The starting design is a helical minibinder of 84 residues, lying across the strands and a helical stretch of its target, a protein containing a transferrin-binding protein B C-lobe/N-lobe beta barrel domain.

Target: MVRTTVSIITLIALSACSVGGTSSPKPNAPTVSSADVRDAMNEAAFISNAPQTSFRDLPTGTVTYTGQLGADVRGDVNGSILGDLNMDVGFASNTVRGSVDNINILDANQLADQRLDGRLILDGVETAGQLDAFASGNLSGVNNNGADVDTQMLLILDGQVRNDFGRGDAVYGAASGQAEGDLDFDVEGVFYGSRN

Starting binder: DDLDEFLDYLRSGDFDFDEYSRDELDELFRRLRTFYTDYRRELSQDDRRFLANFARRFLRARRRAQGDDPDPNSAWGRLARRDQ

In silico complex, binder last:
């Protein structure tokens, strides 16, 4: 009688979800591990000690820096985020462009919870090695109740071109701001990148 | 229109962010985020340059108003504060 209703395995969970079609959204699987987070923190800490590139040693063209943006989040979400940074700095045009993609949200133990949909678009200026940019976009995920949530994020990036292994081959700075929408939270962290 | 009105407000040039409370800075950030989200594709290059410089001044003041609140689990925030 009752043990045949081990239907939890067979009928209840799968039938309720499967038969209804797209009745409940599911979060995207994470794309980072706790080791990836530690590696990102170590790389950020290392580049944070690199000296700022002097004006005379700045690159003269467009340089692509790749790395990560990592930040603590507090509010409706508590933990951190980690995303993949691609930053194009035009030293002749004095521009900063790019994106933050593959944004994962992590819990307070730095265990990845989900990958968010959406991206942040970078848009800003370079001035004698100072980097001032906005990172903005709509991010989507699934909350603890299984409902779709959207939030609009704006971060302000304040960083510098740095000499890591060579002249002007890295960037590093602060990234902070807020998200507001279905989830409201503060963001405080860093970005870094290296020339490929 | 709303684009020109907000830009004129920001360009007033009279912001002394060090006299703003944290709550006032947070409210200004909320207005900036809403504005930027709605209008970023319509900004001229001069407006983009102005906003970037405004945002840097604003961010640095907002971080000063935050104070030194060490959270032992705030790994990314500690790195951010080391440069400022």
């Amino acid at each position: 009688m009752v043990r045949t209703t081990v239907s939890i395995i067979t009928l209840i969970a799968l039938s309720a979800c499967s038969v209804g079609g797209t009745s409940s959204p599911k979060p995207n699987a994470p794309t980072v591990s706790s080791a990836d987070v530690r590696d990102a923190m170590n790389e950020a800490a290392f580049i944070s000690n690199a000296p700022q590139t002097s004006f005379r040693d700045l690159p003269t063209g467009t340089v692509t820096y790749t790395g990560q943006l990592g930040a603590d989040v507090r509010g409706d979400v508590n933990g951190s985020i980690l995303g993949d940074l691609n930053m194009d700095v035009g030293f002749a045009s004095n521009t900063v462009r790019g994106s933050v993609d593959n944004i994962n949200i992590l819990d307070a133990n730095q265990l990845a919870d989900q990958r968010l949909d959406g991206r942040l678009i970078l848009d800003g200026v370079e001035t004698a090695g100072q980097l001032d940019a906005f990172a903005s976009g709509n991010l989507s995920g699934v909350n603890n109740n299984g409902a779709d949530v959207d939030t609009q994020m704006l971060l302000i990036l304040d960083g510098q071109v740095r000499n890591d292994f060579g002249r002007g081959d890295a960037v590093y700075g602060a990234a902070s701001g807020q998200a507001e929408g279905d989830l409201d939270f503060d963001v405080e962290g860093v970005f870094y990148g290296s020339r490929n | 229109d709303d684009l020109d009105e907000f830009l004129d407000y920001l360009r007033s040039g009279d912001f002394d962010f060090d006299e703003y409370s944290r709550d006032e800075l947070d409210e200004l950030f909320r207005r900036l985020r809403t504005f930027y989200t709605d209008y970023r594709r319509e900004l001229s290059q001069d407006d983009r340059r102005f906003l970037a410089n405004f945002a840097r001044r604003f961010l640095r003041a907002r971080r000063r108003a935050q104070g030194d609140d060490p959270d032992p689990n705030s790994a990314w925030g500690r790195l951010a504060r080391r440069d400022q």

The binder's second and third helices cover the target's Phe134, Leu154 and Ile156, with salt bridges to nearby acidic residues. Its fourth helix sets Trp76 between the target's helical Met41 and the strand carrying Asp72. Every structure here, and every gain, loss or tie, is computed rather than measured.

## Trial 1

Could D26Y, R56K and A75F give the binder a tighter hold on the target? Yes, a tighter hold is predicted, and this becomes the working design.

The binder's Asp26 only grazes the target's Gln178, whereas Tyr26 rests on it and hydrogen-bonds to Asp186. Lys56 keeps arginine's salt bridge to the target's Asp132 and adds one to Asp158. Phe75 meets the target's Met41, as alanine does, but offers more greasy surface. Any of the three could contribute.

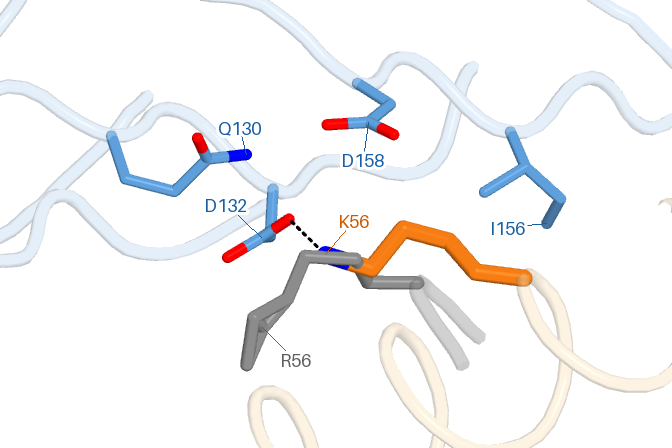
R56K beside the target's Gln130, Asp132, Ile156 and Asp158, with the old side chain gray, the new one orange and target residues blue. Here and below, any dashes link polar atoms that lie close in one sampled model; the text follows the consensus of the predictions, so the two can differ.

## Trial 2

If the R30Q, R40F and F75M variant were built, would it beat the working design? Probably not; it is predicted to fall far short.

Gln30 turns a salt bridge with the target's Glu180 into a hydrogen bond, while Phe40, like the arginine, hardly reaches the target. Met75 stays on the target's Met41 and adds Gln110. Losing a charge pair or an aromatic ring may matter, as may Tyr26 giving up its bond to the target's Asp186.

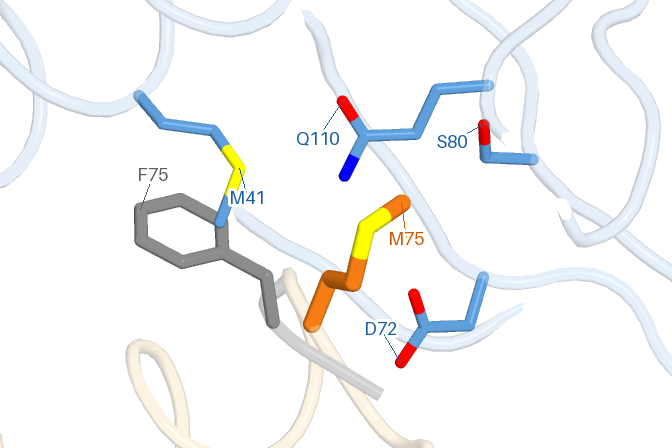
F75M with the target's Met41, Asp72, Ser80 and Gln110.

## Trial 3

Do R48D, D71V, N73F and R81Y weaken binding? Yes, the predicted weakening is large.

The binder gives up salt bridges from Arg48, Asp71 and Arg81 to the target's Asp123, Arg74 and Glu188, respectively. Asp48 also puts negative charge beside Asp123, which should repel it. Val71 and Phe73 merely brush the target's Arg74, and Tyr81 finds no lasting partner, so little seems to repay the losses.

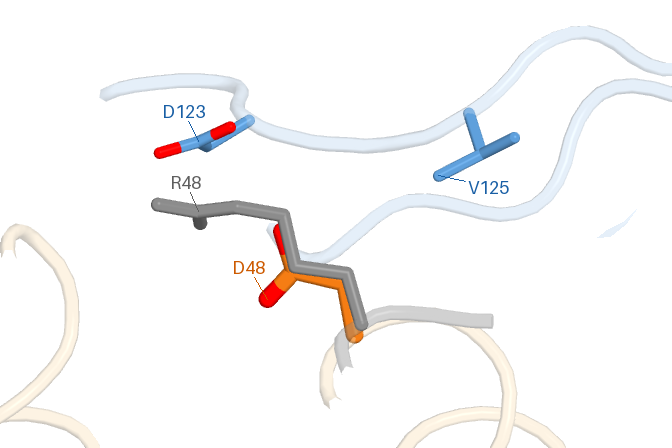
R48D near the target's Asp123 and Val125.

## Trial 4

Are Q45L, A52L, L59M and G77A together enhancing, neutral or detrimental for affinity? Enhancing, by prediction, and all four join the working design.

Leu45 exchanges glutamine's hydrogen bonds to the target backbone at Ser93 and Asn94 for packing on Val125. Leu52 extends alanine's coverage of the target's Asp132 and Phe134 to Ala133, while Met59 keeps leucine's partners, Ile156 and Ser176. Ala77 retains glycine's backbone bond to the target's Asp72 and now nestles against Asp72 and Glu188. Fuller nonpolar packing is a plausible explanation, and alanine also suits a helix better than glycine.

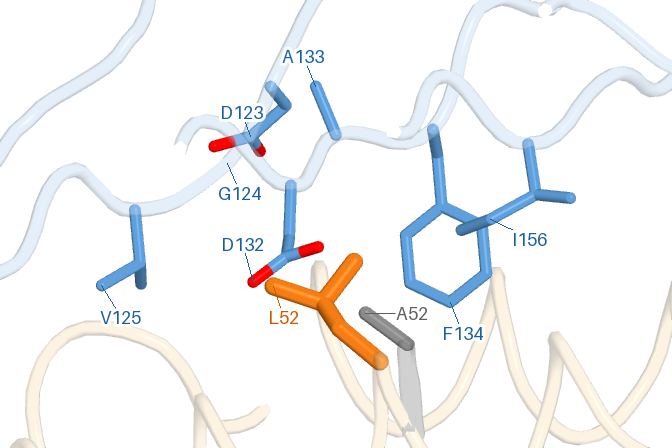
A52L among target residues including Val125, Asp132, Ala133 and Phe134.

## Trial 5

Could R22F, R40H and M59L tighten the hold? No, the modelled hold stays similar, and the working design stands.

Neither arginine has a steady partner, and Phe22 and His40 only skim the target's Asp186 and Asp123. Leu59 keeps the target's Ile156 but leaves Ser176. Since this restores the original leucine, methionine may have contributed little to the previous gain.

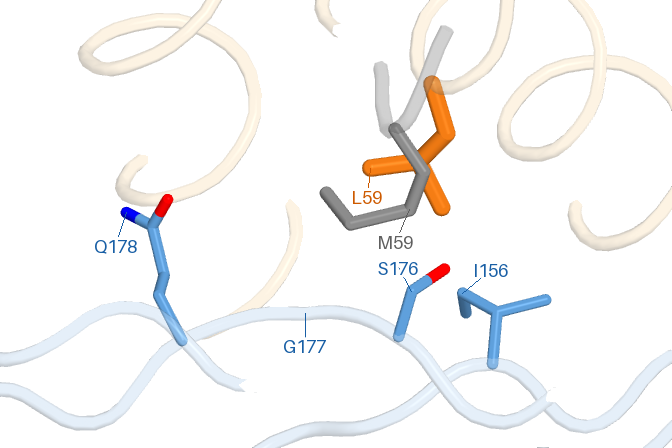
M59L with the target's Ile156, Ser176, Gly177 and Gln178.

## Trial 6

Would a binder carrying D23S, L79F and R81L outdo the working design? Probably not; it is expected to bind less well.

Position 23 makes no steady contact either way. The binder's Leu79 fits against the target's Ala44, Ala45 and Val190, but Phe79 keeps only Ala45 and picks up Met41, suggesting that a ring fits this spot poorly. Leu81 also forfeits the salt bridge to the target's Glu188.

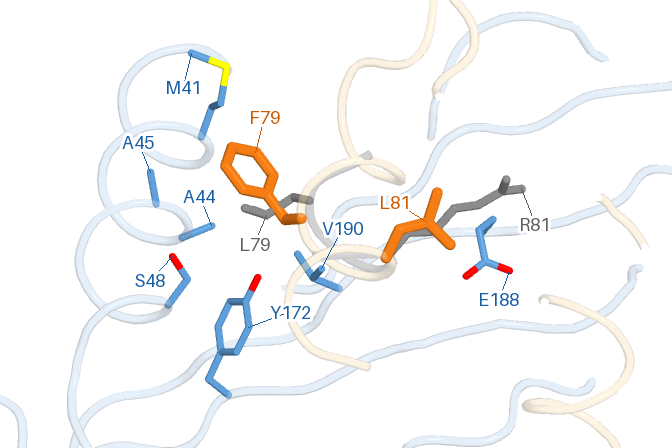
L79F and R81L with target residues including Met41, Ala44, Ala45, Glu188 and Val190.

## Trial 7

Do E19A, Y36V, R40V and D83A make this a weaker binder? No, predicted binding is about unchanged, so the swaps are not kept.

Val36 preserves tyrosine's contact with the target's Phe134 and adds Leu154. Val40 reaches the target's Asp123 and Phe134, where arginine has no firm contact. Positions 19 and 83 contribute little contact before or after. Two small greasy side chains may be making up for one ring.

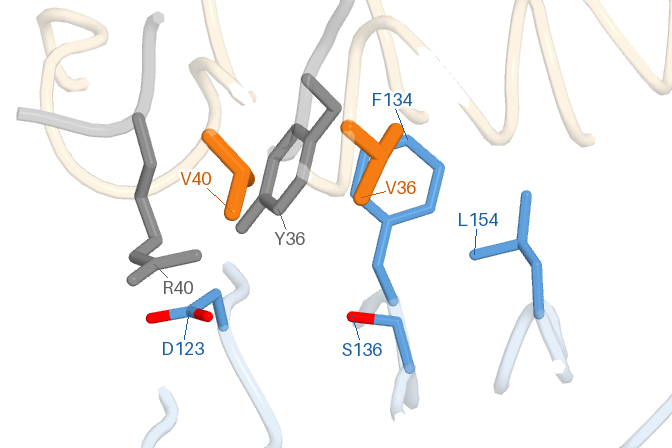
Y36V and R40V by the target's Asp123, Phe134, Ser136 and Leu154, with the old binder overlaid on the new pose.

## Trial 8

How should we classify the effect of F29L, L45M and M59I on affinity? The prediction is detrimental.

The binder's Phe29 spans the target's Leu154, Ile156 and Gly177, but the smaller Leu29 holds only Leu154. Met45 stays on the target's Val125, and Ile59 on Ile156 and Ser176. Reduced coverage at 29 is a likely cause, though Arg62 also loses its salt bridge to the target's Asp186.

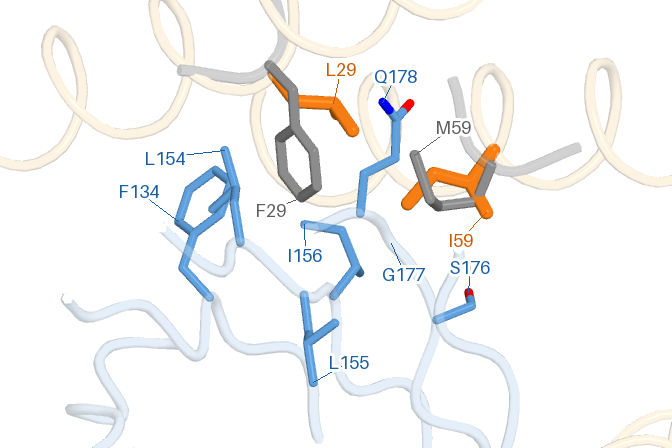
F29L and M59I with target residues including Leu154, Ile156, Ser176 and Gly177.

## Trial 9

Could R22D, D23A and F75P improve the binder's grip? No, a looser grip is predicted.

Positions 22 and 23 remain without steady partners. Pro75 still touches the target's Met41, but the backbone hydrogen bond to Asp72 disappears, and proline has no amide hydrogen to donate. The binder's Trp76 also leaves the target's Ala44, so the disturbance may spread along the fourth helix.

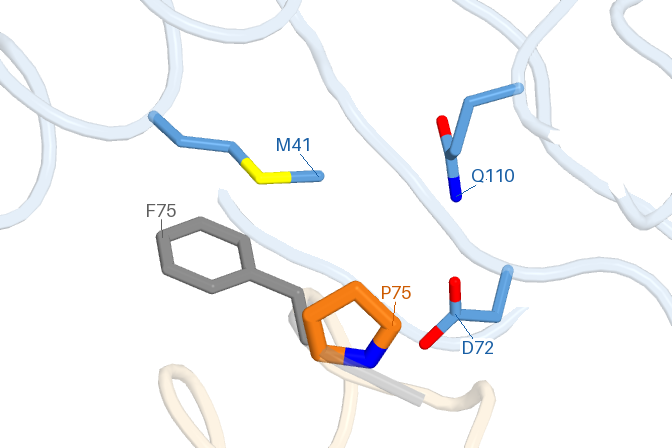
F75P beside the target's Met41, Asp72 and Gln110.

## Trial 10

Suppose we built R30S, R49A, A55D and F75Y; would that beat the working design? Probably not; the computed shortfall is large.

Ser30 gains a hydrogen bond to the target's Glu180, which Arg30 no longer holds steadily. Tyr75 keeps phenylalanine's contacts and adds a bond to the backbone of the target's Met41. However, Ala49 loses arginine's bond to the target's Thr127, and Asp55 replaces a methyl group with a charge against Ile156. Burying that charge could cost more than the new bonds return.

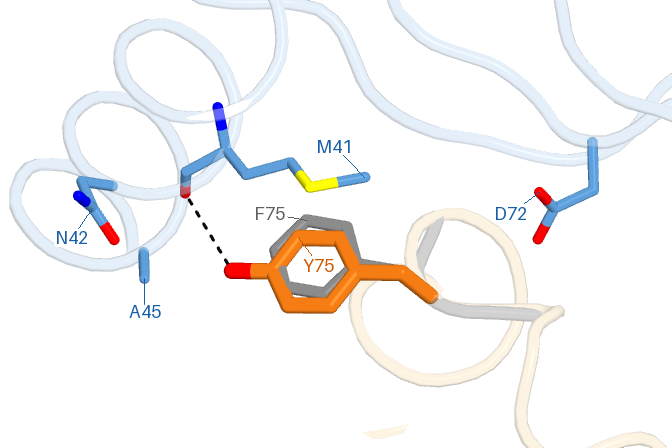
F75Y with the target's Met41, Asn42, Ala45 and Asp72.

## Trial 11

Is the binder weaker with Y26V, R33I, S74R and W76L? Yes, it is predicted to be weaker.

The pose shifts. Leu76 still meets the target's helix and Val190 but loses tryptophan's reach to Gly70, Ala71, Asp72 and Leu82. The backbone bonds from binder positions 75, 76 and 77 to Asp72 vanish, and Arg74 drops serine's contact there. Val26 trades packing on the target's Gln178 for a backbone bond, and Ile33 spreads beyond Leu154, apparently without compensating. The large indole probably anchors this end.

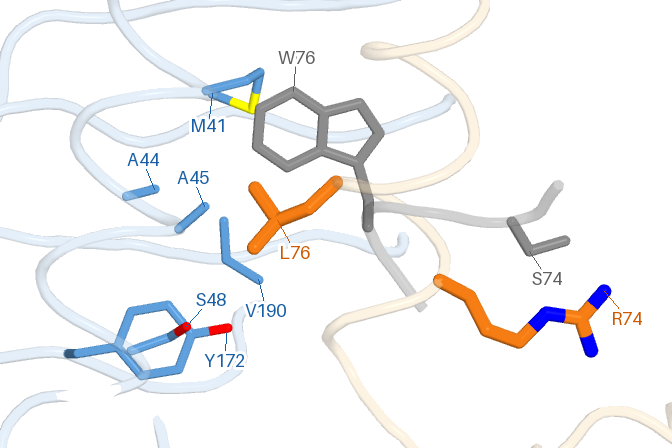
W76L and S74R near target residues including Met41, Ala44, Ala45 and Val190, with the old binder overlaid on the new pose.

## Trial 12

Do M59Q, F75I and L79Y enhance affinity, harm it or leave it alone? They are predicted to harm it.

Gln59 gains a hydrogen bond to the target's Ser176 but lays a polar group against Ile156. Ile75 keeps phenylalanine's contacts and adds the target's Gln110. Tyr79 retains the target's Ala45 while losing Ala44 and Val190, much as Phe79 does, again suggesting a poor fit for rings.

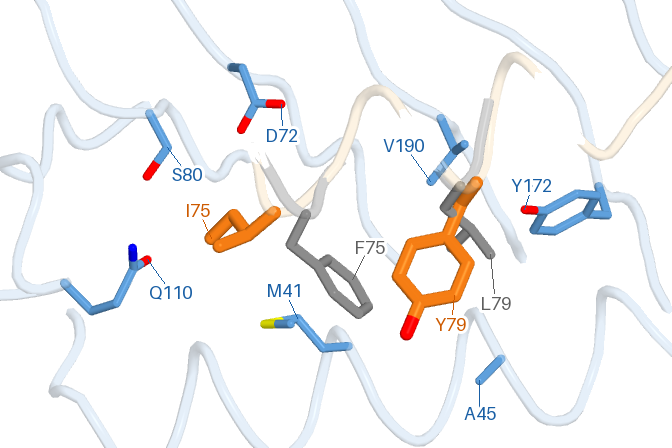
L79Y and F75I with target residues including Met41, Ala45, Asp72, Gln110 and Val190.

## Trial 13

Could F29Y, A55I and Q66N secure a tighter hold? No, the modelled hold is looser.

Tyr29 bonds to the backbone of the target's Leu154 and touches Gln178, but leaves Ile156. Ile55 adds the target's Phe134 to alanine's contact with Ile156, while the binder's Met59 comes off Ile156. Asn66 loses a faint touch on the target's Asp186. Crowding around Ile156 is one possible reading.

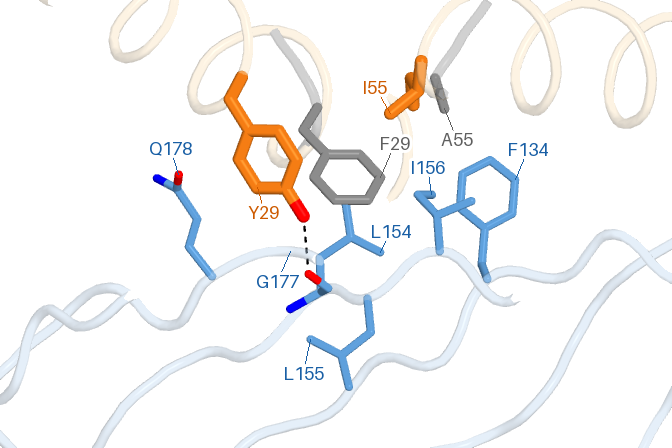
F29Y and A55I with target residues including Phe134, Leu154, Ile156 and Gln178.

## Trial 14

Would R22E, R33M, R81K and D83R, once built, surpass the working design? Probably not; weaker binding is expected.

Glu22 has no steady partner, and Met33 rests on the target's Leu154 just as arginine does. Lys81, though positive, fails to keep the salt bridge to the target's Glu188, perhaps for lack of reach. Arg83 gains a bond to the backbone of the target's Ser48 but brings like charge near Arg162. Either electrostatic change could hurt.

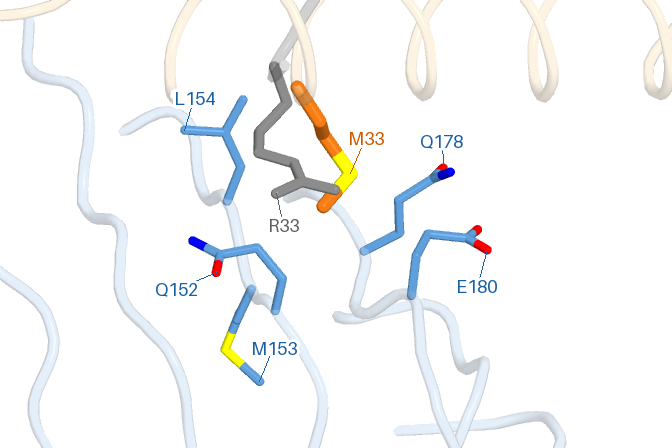
R33M near target residues including Gln152, Leu154 and Glu180, with the old binder overlaid on the new pose.

## Trial 15

Do R22D, L25Q and R62Y weaken the binder's hold? Yes, according to the prediction.

Positions 22 and 25 make no steady target contact before or after. Tyr62 reduces arginine's salt bridge with the target's Asp186 to a hydrogen bond and leaves Gln178. The binder's Lys56 also loses its bridge to the target's Asp158, so poorer charge pairing may be responsible.

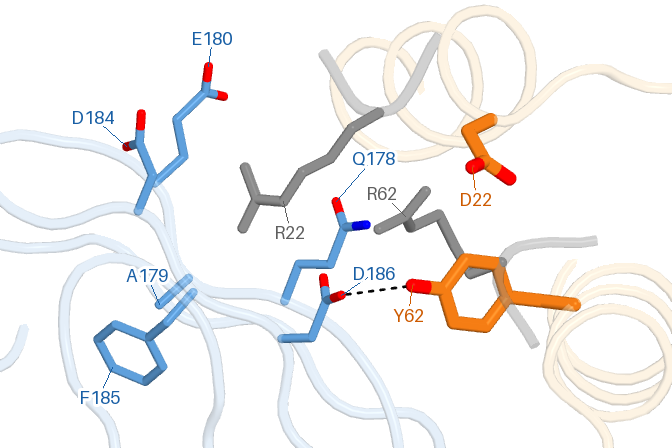
R62Y and R22D with target residues including Gln178, Glu180 and Asp186.

## What the target wants

The best design is that of trial 4, carrying D26Y, Q45L, A52L, R56K, L59M, A75F and G77A. It is predicted to bind better than the start, with a confidently modelled interface.

Final binder: DDLDEFLDYLRSGDFDFDEYSRDELYELFRRLRTFYTDYRRELSLDDRRFLLNFAKRFMRARRRAQGDDPDPNSFWARLARRDQ

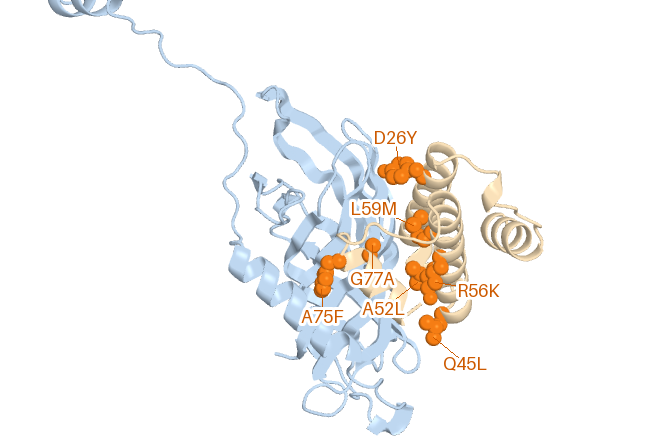
The whole final complex, with the target pale blue, the binder pale orange and side chains that differ from the start as orange spheres.

Because the swaps come in groups, each preference is an inference. The predictions favor nonpolar cover over the target's Val125, Phe134, Leu154 and Ile156, supplied by the binder's Phe29, Leu45, Leu52, a small Ala55, and methionine or leucine at 59. Beside the target's helix, they favor the binder's Phe75, a large Trp76, a compact Ala77 and an aliphatic Leu79, with the backbone bonds to the target's Asp72 intact.

Around this core, they favor the binder's Tyr26 on the target's Gln178, and positive partners for the target's acids: Lys56 for Asp132 and Asp158, Arg62 for Asp186, and Arg81 for Glu188. Arginines at binder positions 30 and 48 also look worth keeping, though neither holds a steady contact in the final model. Binder positions 36 and 40 appear more tolerant.

The predictions argue against like charges facing each other, charge against the target's Ile156, proline at binder position 75, rings at 79, and smaller side chains at 29 or 76.